# A nanobody against UPF0102 protein DCP12_04020

The site on this target, UPF0102 protein DCP12_04020 from Hyphomicrobiales, mixes aromatic and aliphatic side chains with arginines and lysines. A binder must cover the greasy surface while accommodating the positive charges beside it. All structures and outcomes here are computed predictions, with nothing measured in an assay.

Target: MKNPKNKQKPDTQNTSKQNKVRRQQAFKQGRRAEAYARWVLCAKGYRLLVRNFRHPLGEVDLILRRGRLLVFVEVKFRADSDASAYAVSPAQWRRISAGARGFVARHPYYAGHVWRFDLFVVAAMGRFQHKKNFWRP

Starting nanobody: QVQLVESGGGLVQAGGTLKLSCAASGSTFFILSMAWYRQAPGKQRELVASITVVGMIYYADSVKGRFTISKDNAENTLYLRMNSLKPEDTAVYYCKARRLIGEGTYDYWGQGTQVTVSS

Folding the sequences together gives this model.
């Protein structure tokens, strides 16, 4: 007869509180990173159209224009100082692309604009990299 | 060009308080962040604290809870309030400003202000 193993569960209440604090800190850092990216992009001459665009099939962090250029930006925060090798999964880029198509479908004025998909990485101490045309569908 | 002038350094006893100031002038548009660095004798310059244009703040572990960085945007002045000072905080403190220029950035440095903490 096999004895049942008595596995003691970790203290889920302490782990849940720690996870809540980590999620709130990550959310606040993400909001600050998006605000920083927006400020830098506007100072570079881009005009913000929408923040946090949501569509059933996808989403886009920032949508901006400059002349006939329509730019869809994914913003990432990295705590380290090197943002040069950050990878965004193909699945995430498919969601961004779907979001971009959804935006233009709802705003036909932009149908003739040139699309560009950028990655904007925010690192510690206000370092950033703006990787233009990072995704080419 | 950006000019940075630090002030507020001096001699203080351990446990004391100082407030450093850094006045920025010149072409101060598009400053993305400002920071305090320090360099003790025989050591490399290290970051103490920084603040970005959107209020993102960083502190080195060695000063967390004791130092407070702030910026007065109307006066273009960066501050560092230093409480509970220790002899190991003795260093020349430098102000730095990072400015967006074109597609990149340029860093401007002040001349530094001496902080000496006696035991």
């Amino acid at each position: 007869m096999k004895n049942p193993k008595n596995k003691q569960k970790p203290d889920t209440q302490n782990t849940s509180k720690q996870n809540k604090v980590r999620r709130q800190q990550a959310f606040k850092q993400g909001r600050r990173a998006e605000a920083y990216a927006r400020w830098v992009l506007c100072a570079k001459g881009y005009r913000l159209l929408v923040r946090n665009f949501r569509h059933p099939l996808g989403e886009v962090d920032l949508i901006l224009r400059r002349g006939r250029l329509l730019v869809f930006v994914e913003v990432k925060f990295r705590a380290d100082s090197d943002a040069s090798a950050y990878a965004v999964s193909p699945a995430q880029w498919r969601r961004i692309s779907a979001g971009a198509r959804g935006f233009v479908a709802r705003h036909p004025y932009y149908a003739g604009h040139v699309w560009r998909f950028d990655l904007f990485v925010v690192a510690a101490m206000g370092r950033f990299q703006h990787k233009k045309n990072f995704w080419r569908p | 060009q950006v000019q940075l002038v630090e002030s507020g350094g001096g001699l203080v006893q351990a446990g004391g308080t100082l407030k450093l100031s850094c006045a920025a002038s010149g072409s101060t548009f598009f400053i993305l962040s400002m920071a305090w660095y320090r360099q003790a004798p025989g050591k490399q310059r290290e970051l103490v604290a920084s603040i970005t244009v959107v209020g993102m703040i960083y502190y080195a572990d060695s000063v967390k809870g004791r130092f407070t960085i702030s910026k007065d945007n109307a006066e273009n002045t960066l501050y560092l309030r230093m409480n509970s000072l220790k002899p190991e905080d003795t260093a020349v403190y430098y102000c730095k400003a990072r400015r967006l220029i074109g597609e990149g950035t340029y860093d401007y440095w002040g001349q530094g202000t001496q902080v000496t903490v006696s035991s």

Numbering runs sequentially along each chain, without an antibody scheme. Every change is to the nanobody, and each step is compared with the current lead, initially the starting design.

## Step 1: Y58→K

Problem: What does Y58→K do in CDR2?

Solution: It is predicted to bind far worse and is discarded. Y58 rests against target M125, whereas the lysine variant has no reliable pose. Losing the ring's packing may matter in this background.

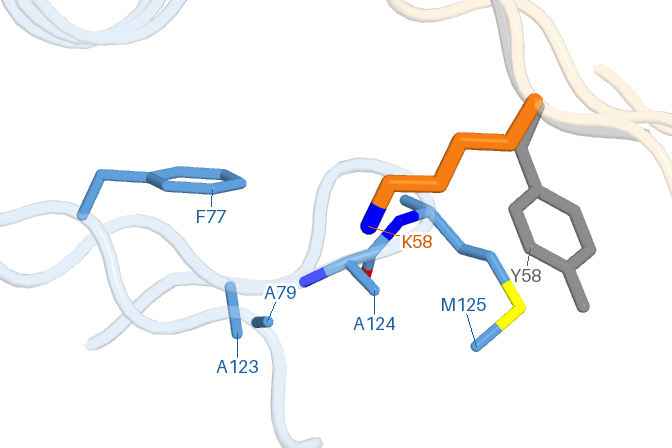
Y58→K overlaid on the earlier pose near target F77 and M125, with the old side chain gray, the new one orange and target residues blue. These views use one predicted model apiece and draw its polar contacts as dashes; the discussion ignores those that don't recur across predictions.

## Step 2: L32→Y, G55→Q, R98→I

Problem: How do L32→Y, G55→Q and R98→I, one in each CDR, fare together?

Solution: They are predicted to impair binding severely and are dropped. In the lead, L32 nestles among target Y36, W39, V40 and F128, G55 grazes target R32, and R98 lies near the like-charged target R127. The variant cannot be placed with confidence, and no single change can be blamed.

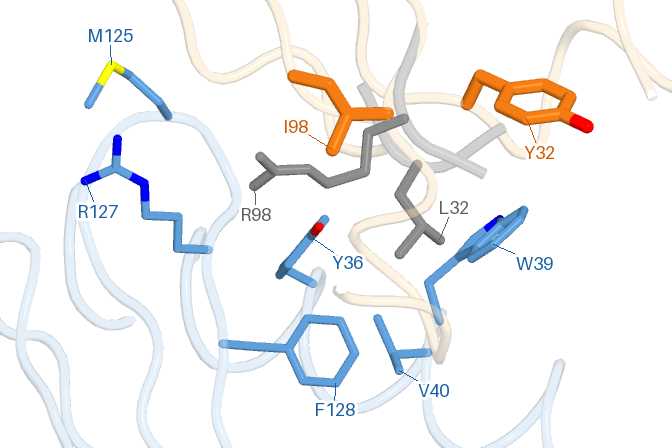
L32→Y and R98→I overlaid on the earlier pose near target Y36, W39 and R127.

## Step 3: L32→S, G102→S

Problem: What follows from L32→S in CDR1 with G102→S in CDR3?

Solution: The pair is predicted to bind better and becomes the current lead. S32 keeps target Y36 and W39 but gives up V40 and F128. G102 brushed target K44, while S102 has no lasting contact.

Elsewhere, nanobody M56 gains target F77 and V122, V54 loses target W39, and L100 trades target A43 and K44 for W39. A smaller residue 32 may let the loops settle differently, though this step cannot separate the two changes.

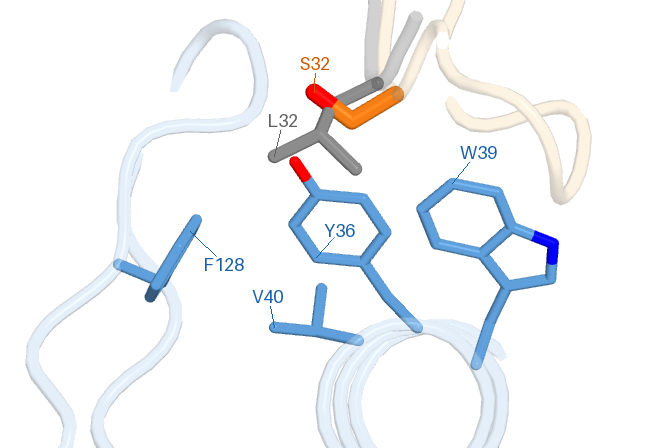
L32→S beside target Y36, W39, V40 and F128.

## Step 4: I31→V, V54→Y, Y58→V

Problem: What is the effect of I31→V in CDR1 with V54→Y and Y58→V in CDR2?

Solution: The combination is predicted to be very damaging and is set aside. I31 only skims target W39, but V54 lies against target A35 and Y36, and Y58 against M125. No dependable pose emerges, so crowding at 54 and lost packing at 58 remain guesses.

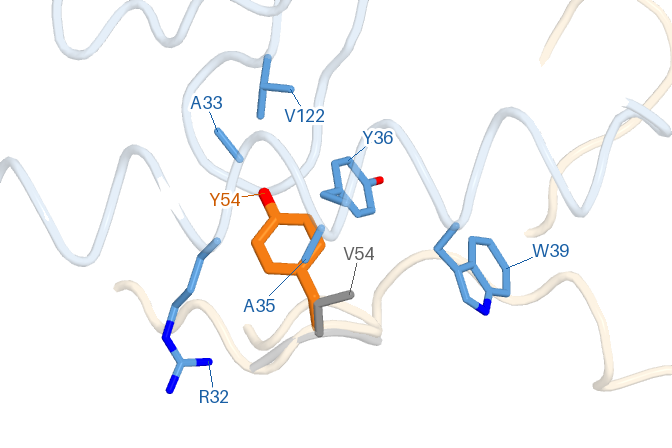
V54→Y overlaid on the earlier pose near target A35, Y36 and W39.

## Step 5: V53→F, M56→F

Problem: How does CDR2 respond to V53→F and M56→F?

Solution: Binding is predicted to be much worse, so the lead stands. V53 meets target Y36 and W39, while M56 reaches target R32, Y36, F77 and V122. Rigid rings may fit poorly where a compact valine and a flexible methionine sit, but the variant's placement is too uncertain to tell.

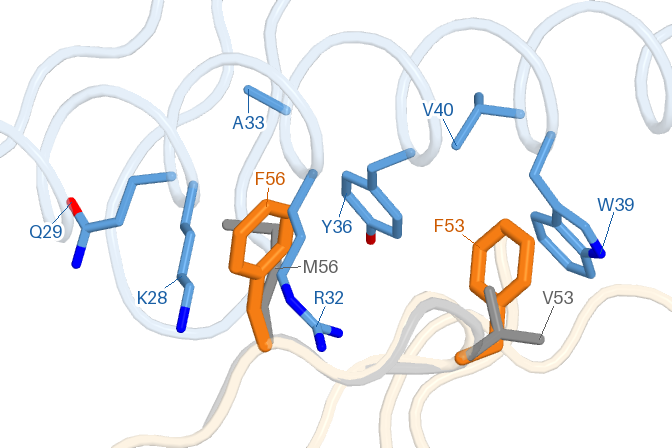
M56→F and V53→F overlaid on the earlier pose near target R32, Y36 and W39.

## Step 6: V53→Y

Problem: What does V53→Y do alone?

Solution: This change is predicted to impair binding greatly and is not kept. Valine's fit against target Y36 and W39 gives way to an uncertain pose. Aromatic neighbours need not welcome another ring, which may simply lack room.

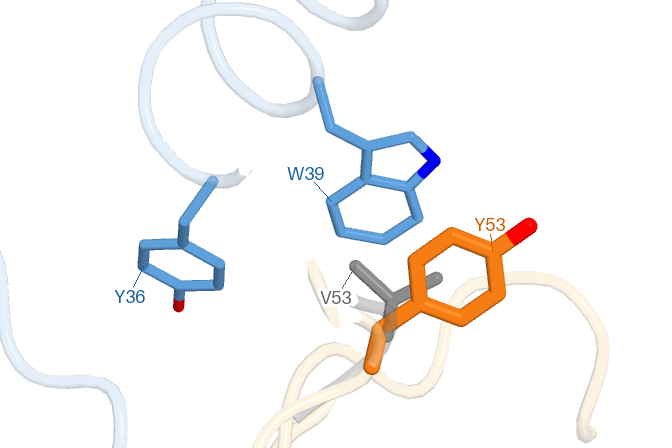
V53→Y beside target Y36 and W39.

## Step 7: S32→L

Problem: What happens when S32→L restores the original CDR1 residue?

Solution: The reversal is predicted to bind far worse and is rejected. S32 contacts target Y36 and W39, while the leucine variant finds no convincing pose. This isolates position 32 and favors serine in the current lead. Yet the starting design accommodates leucine and differs from this variant only at 102, so a simple clash cannot explain the size of the drop.

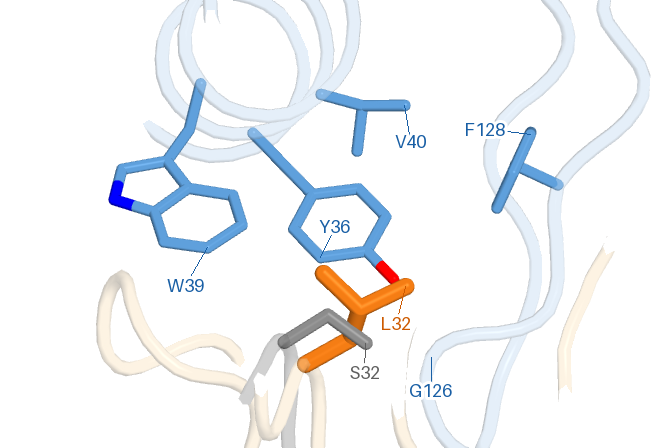
S32→L among target Y36, W39, V40 and F128.

## Step 8: V53→W

Problem: How does the largest side chain fare, with V53→W?

Solution: Tryptophan is predicted to be highly damaging, and valine stays. No trustworthy arrangement replaces valine's contacts with target Y36 and W39. As with tyrosine, excess bulk is a plausible cause.

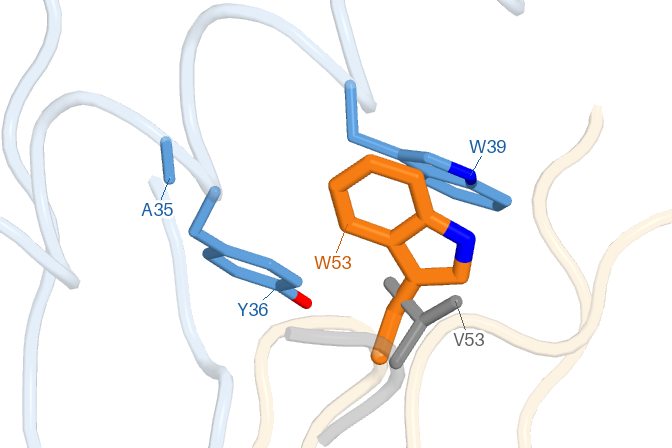
V53→W overlaid on the earlier pose near target A35, Y36 and W39.

## Step 9: V53→F, V54→I, Y58→P

Problem: What do V53→F, V54→I and Y58→P do to CDR2?

Solution: Together they are predicted to bind much worse and are abandoned. The original residues cover target A35, Y36, W39 and M125, and the variant has no clear docking position. A ring at 53 is again suspect, but extra bulk at 54 or proline's backbone constraint could contribute.

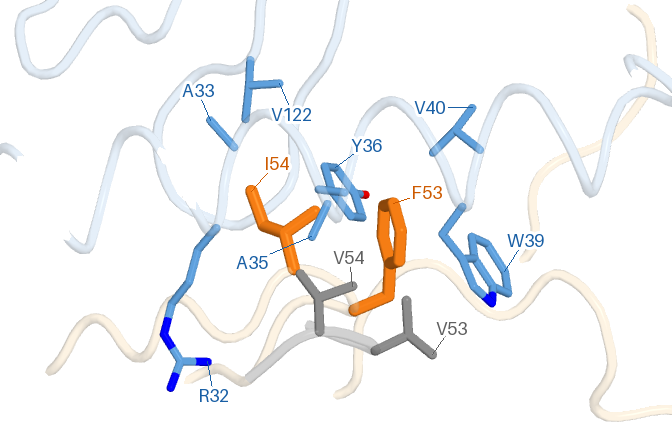
V54→I and V53→F overlaid on the earlier pose near target A35, Y36 and W39.

## Step 10: L100→P

Problem: What does L100→P do in CDR3?

Solution: Proline is predicted to impair binding, so leucine remains. L100 touches target W39, V40 and F128, whereas P100 keeps only W39 and V40. Nanobody E103 gains a salt bridge to target K132, which apparently does not offset the shorter reach or stiffer backbone.

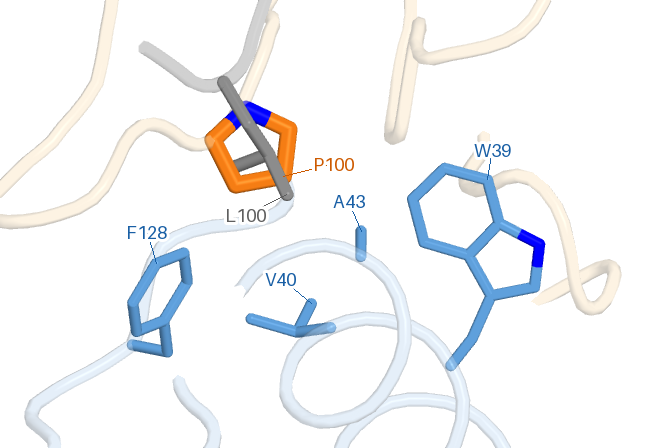
L100→P beside target W39, V40 and F128.

## Step 11: Y58→K

Problem: How does Y58→K fare in a lead carrying S32 and S102?

Solution: Here it is predicted to improve binding and joins the current lead. K58 retains tyrosine's contact with target M125 and adds a salt bridge to target D80. Nanobody S50 also gains M125, while M56 loses target Y36.

Lysine can pack with its hydrocarbon stem while pairing its charged tip. Given step 1, that benefit seems to depend on how the rest of the nanobody sits.

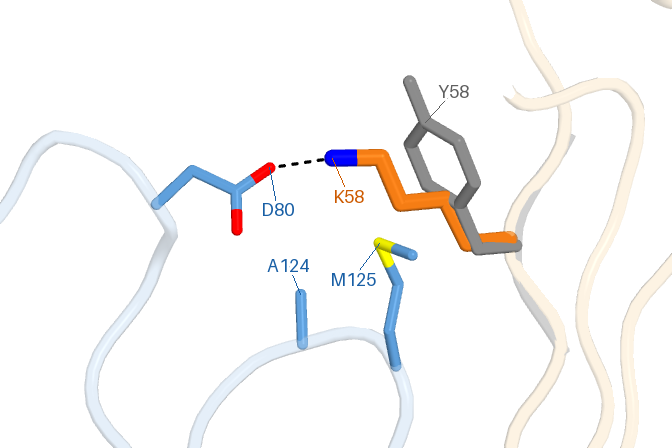
Y58→K beside target D80 and M125.

## Step 12: R98→L, S102→G, G104→S

Problem: What comes of R98→L, S102→G and G104→S in CDR3?

Solution: The trio is predicted to be advantageous and is carried forward. R98 only grazed target M125 and R127, whereas L98 settles against target G126 and R127. G102 brushes target K44 again, and neither residue at 104 makes steady contact.

Nanobody F30 gains target W39, E103 pairs with target K44, and K96 comes near the like-charged R127. Swapping a positive charge for a greasy side chain beside R127 plausibly helps, but no change is isolated.

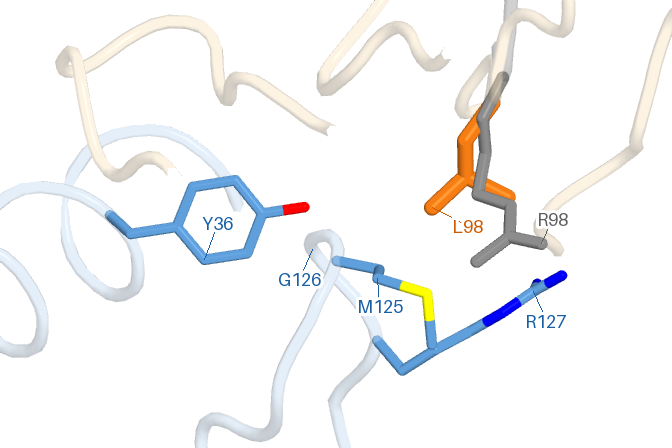
R98→L beside target M125, G126 and R127.

## Step 13: K96→E

Problem: What does the charge reversal K96→E do in CDR3?

Solution: It is predicted to bind worse and is not adopted. E96 turns an apparent repulsion with target R127 into a salt bridge, but nanobody T105 loses target F128. The lost packing may outweigh the charge pair, which must compete with water.

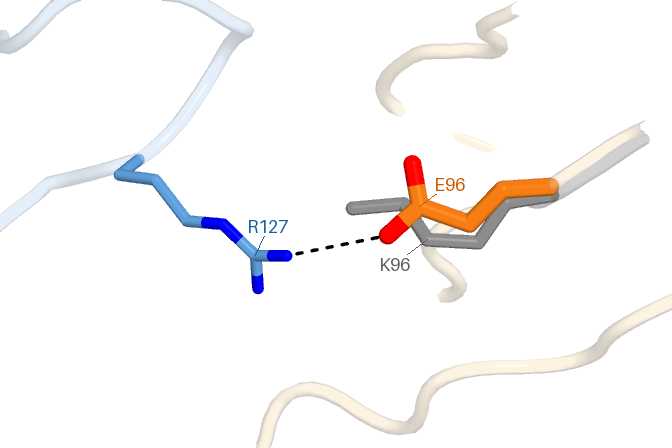
K96→E beside target R127.

## Step 14: S32→E, S50→F

Problem: What results from S32→E in CDR1 with S50→F in CDR2?

Solution: The pair is predicted to be severely damaging, and both serines stay. S32 now hydrogen-bonds to target Y36 and touches W39, while S50 abuts target M125. The variant's pose is unresolved, and either a buried charge at 32 or crowding at 50 could be responsible.

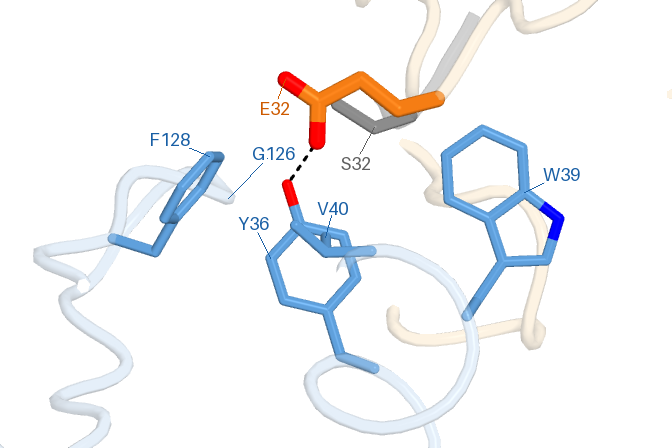
S32→E among target Y36, W39 and F128.

## Step 15: S32→L, V53→P, L98→R

Problem: How do S32→L, V53→P and L98→R act together?

Solution: They are predicted to impair binding heavily, leaving the lead unchanged. They remove S32's hydrogen bond to target Y36 and replace V53, beside target Y36 and W39, and L98, beside target G126 and R127. No credible pose results. This agrees with step 7, although the blame cannot be divided.

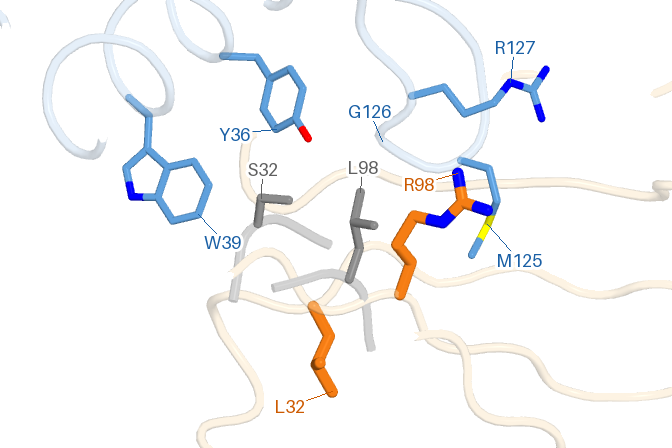
L98→R and S32→L near target Y36, W39 and R127.

## What this target wants

The best design is the lead from step 12, carrying L32→S, Y58→K, R98→L and G104→S. It is predicted to bind far better than the start, with a confidently modelled interface.

Final nanobody: QVQLVESGGGLVQAGGTLKLSCAASGSTFFISSMAWYRQAPGKQRELVASITVVGMIKYADSVKGRFTISKDNAENTLYLRMNSLKPEDTAVYYCKALRLIGESTYDYWGQGTQVTVSS

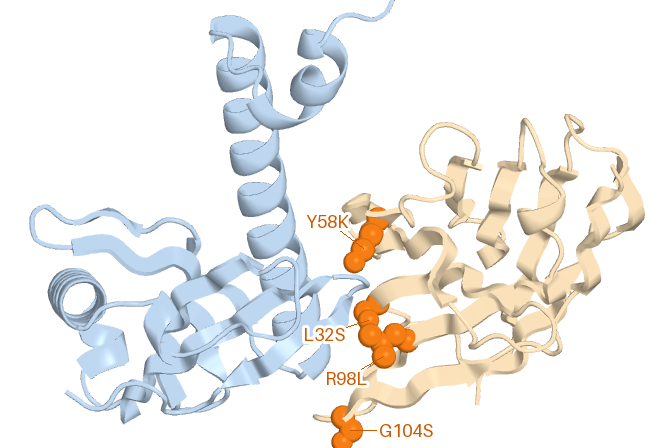
The whole final complex, with the target pale blue, the nanobody pale orange and side chains that differ from the start as orange spheres.

Against the target helix bearing Y36 and W39, the predictions favor compact side chains: a hydrogen-bonding serine at nanobody position 32 and valine at 53. The backbones of V54 and G55 hydrogen-bond to target R32, while M56 reaches target F77 and V122. Nanobody S33, L47 and S50 surround target M125. Lysine is favored at 58 in the later background, though its salt bridge is not among the final contacts.

In CDR3, the favored design places leucines at 98 and 100, the first against target G126 and R127, the second against V40 and F128. Its acidic E103 pairs with target K44, R66 and K132, and D107 with target R127.

The predictions argue against aromatic rings at 53, a return to leucine at 32, proline at 100 and glutamate at 96. They also favor keeping existing packing over trading it for a salt bridge, and judging each change in the design that carries it.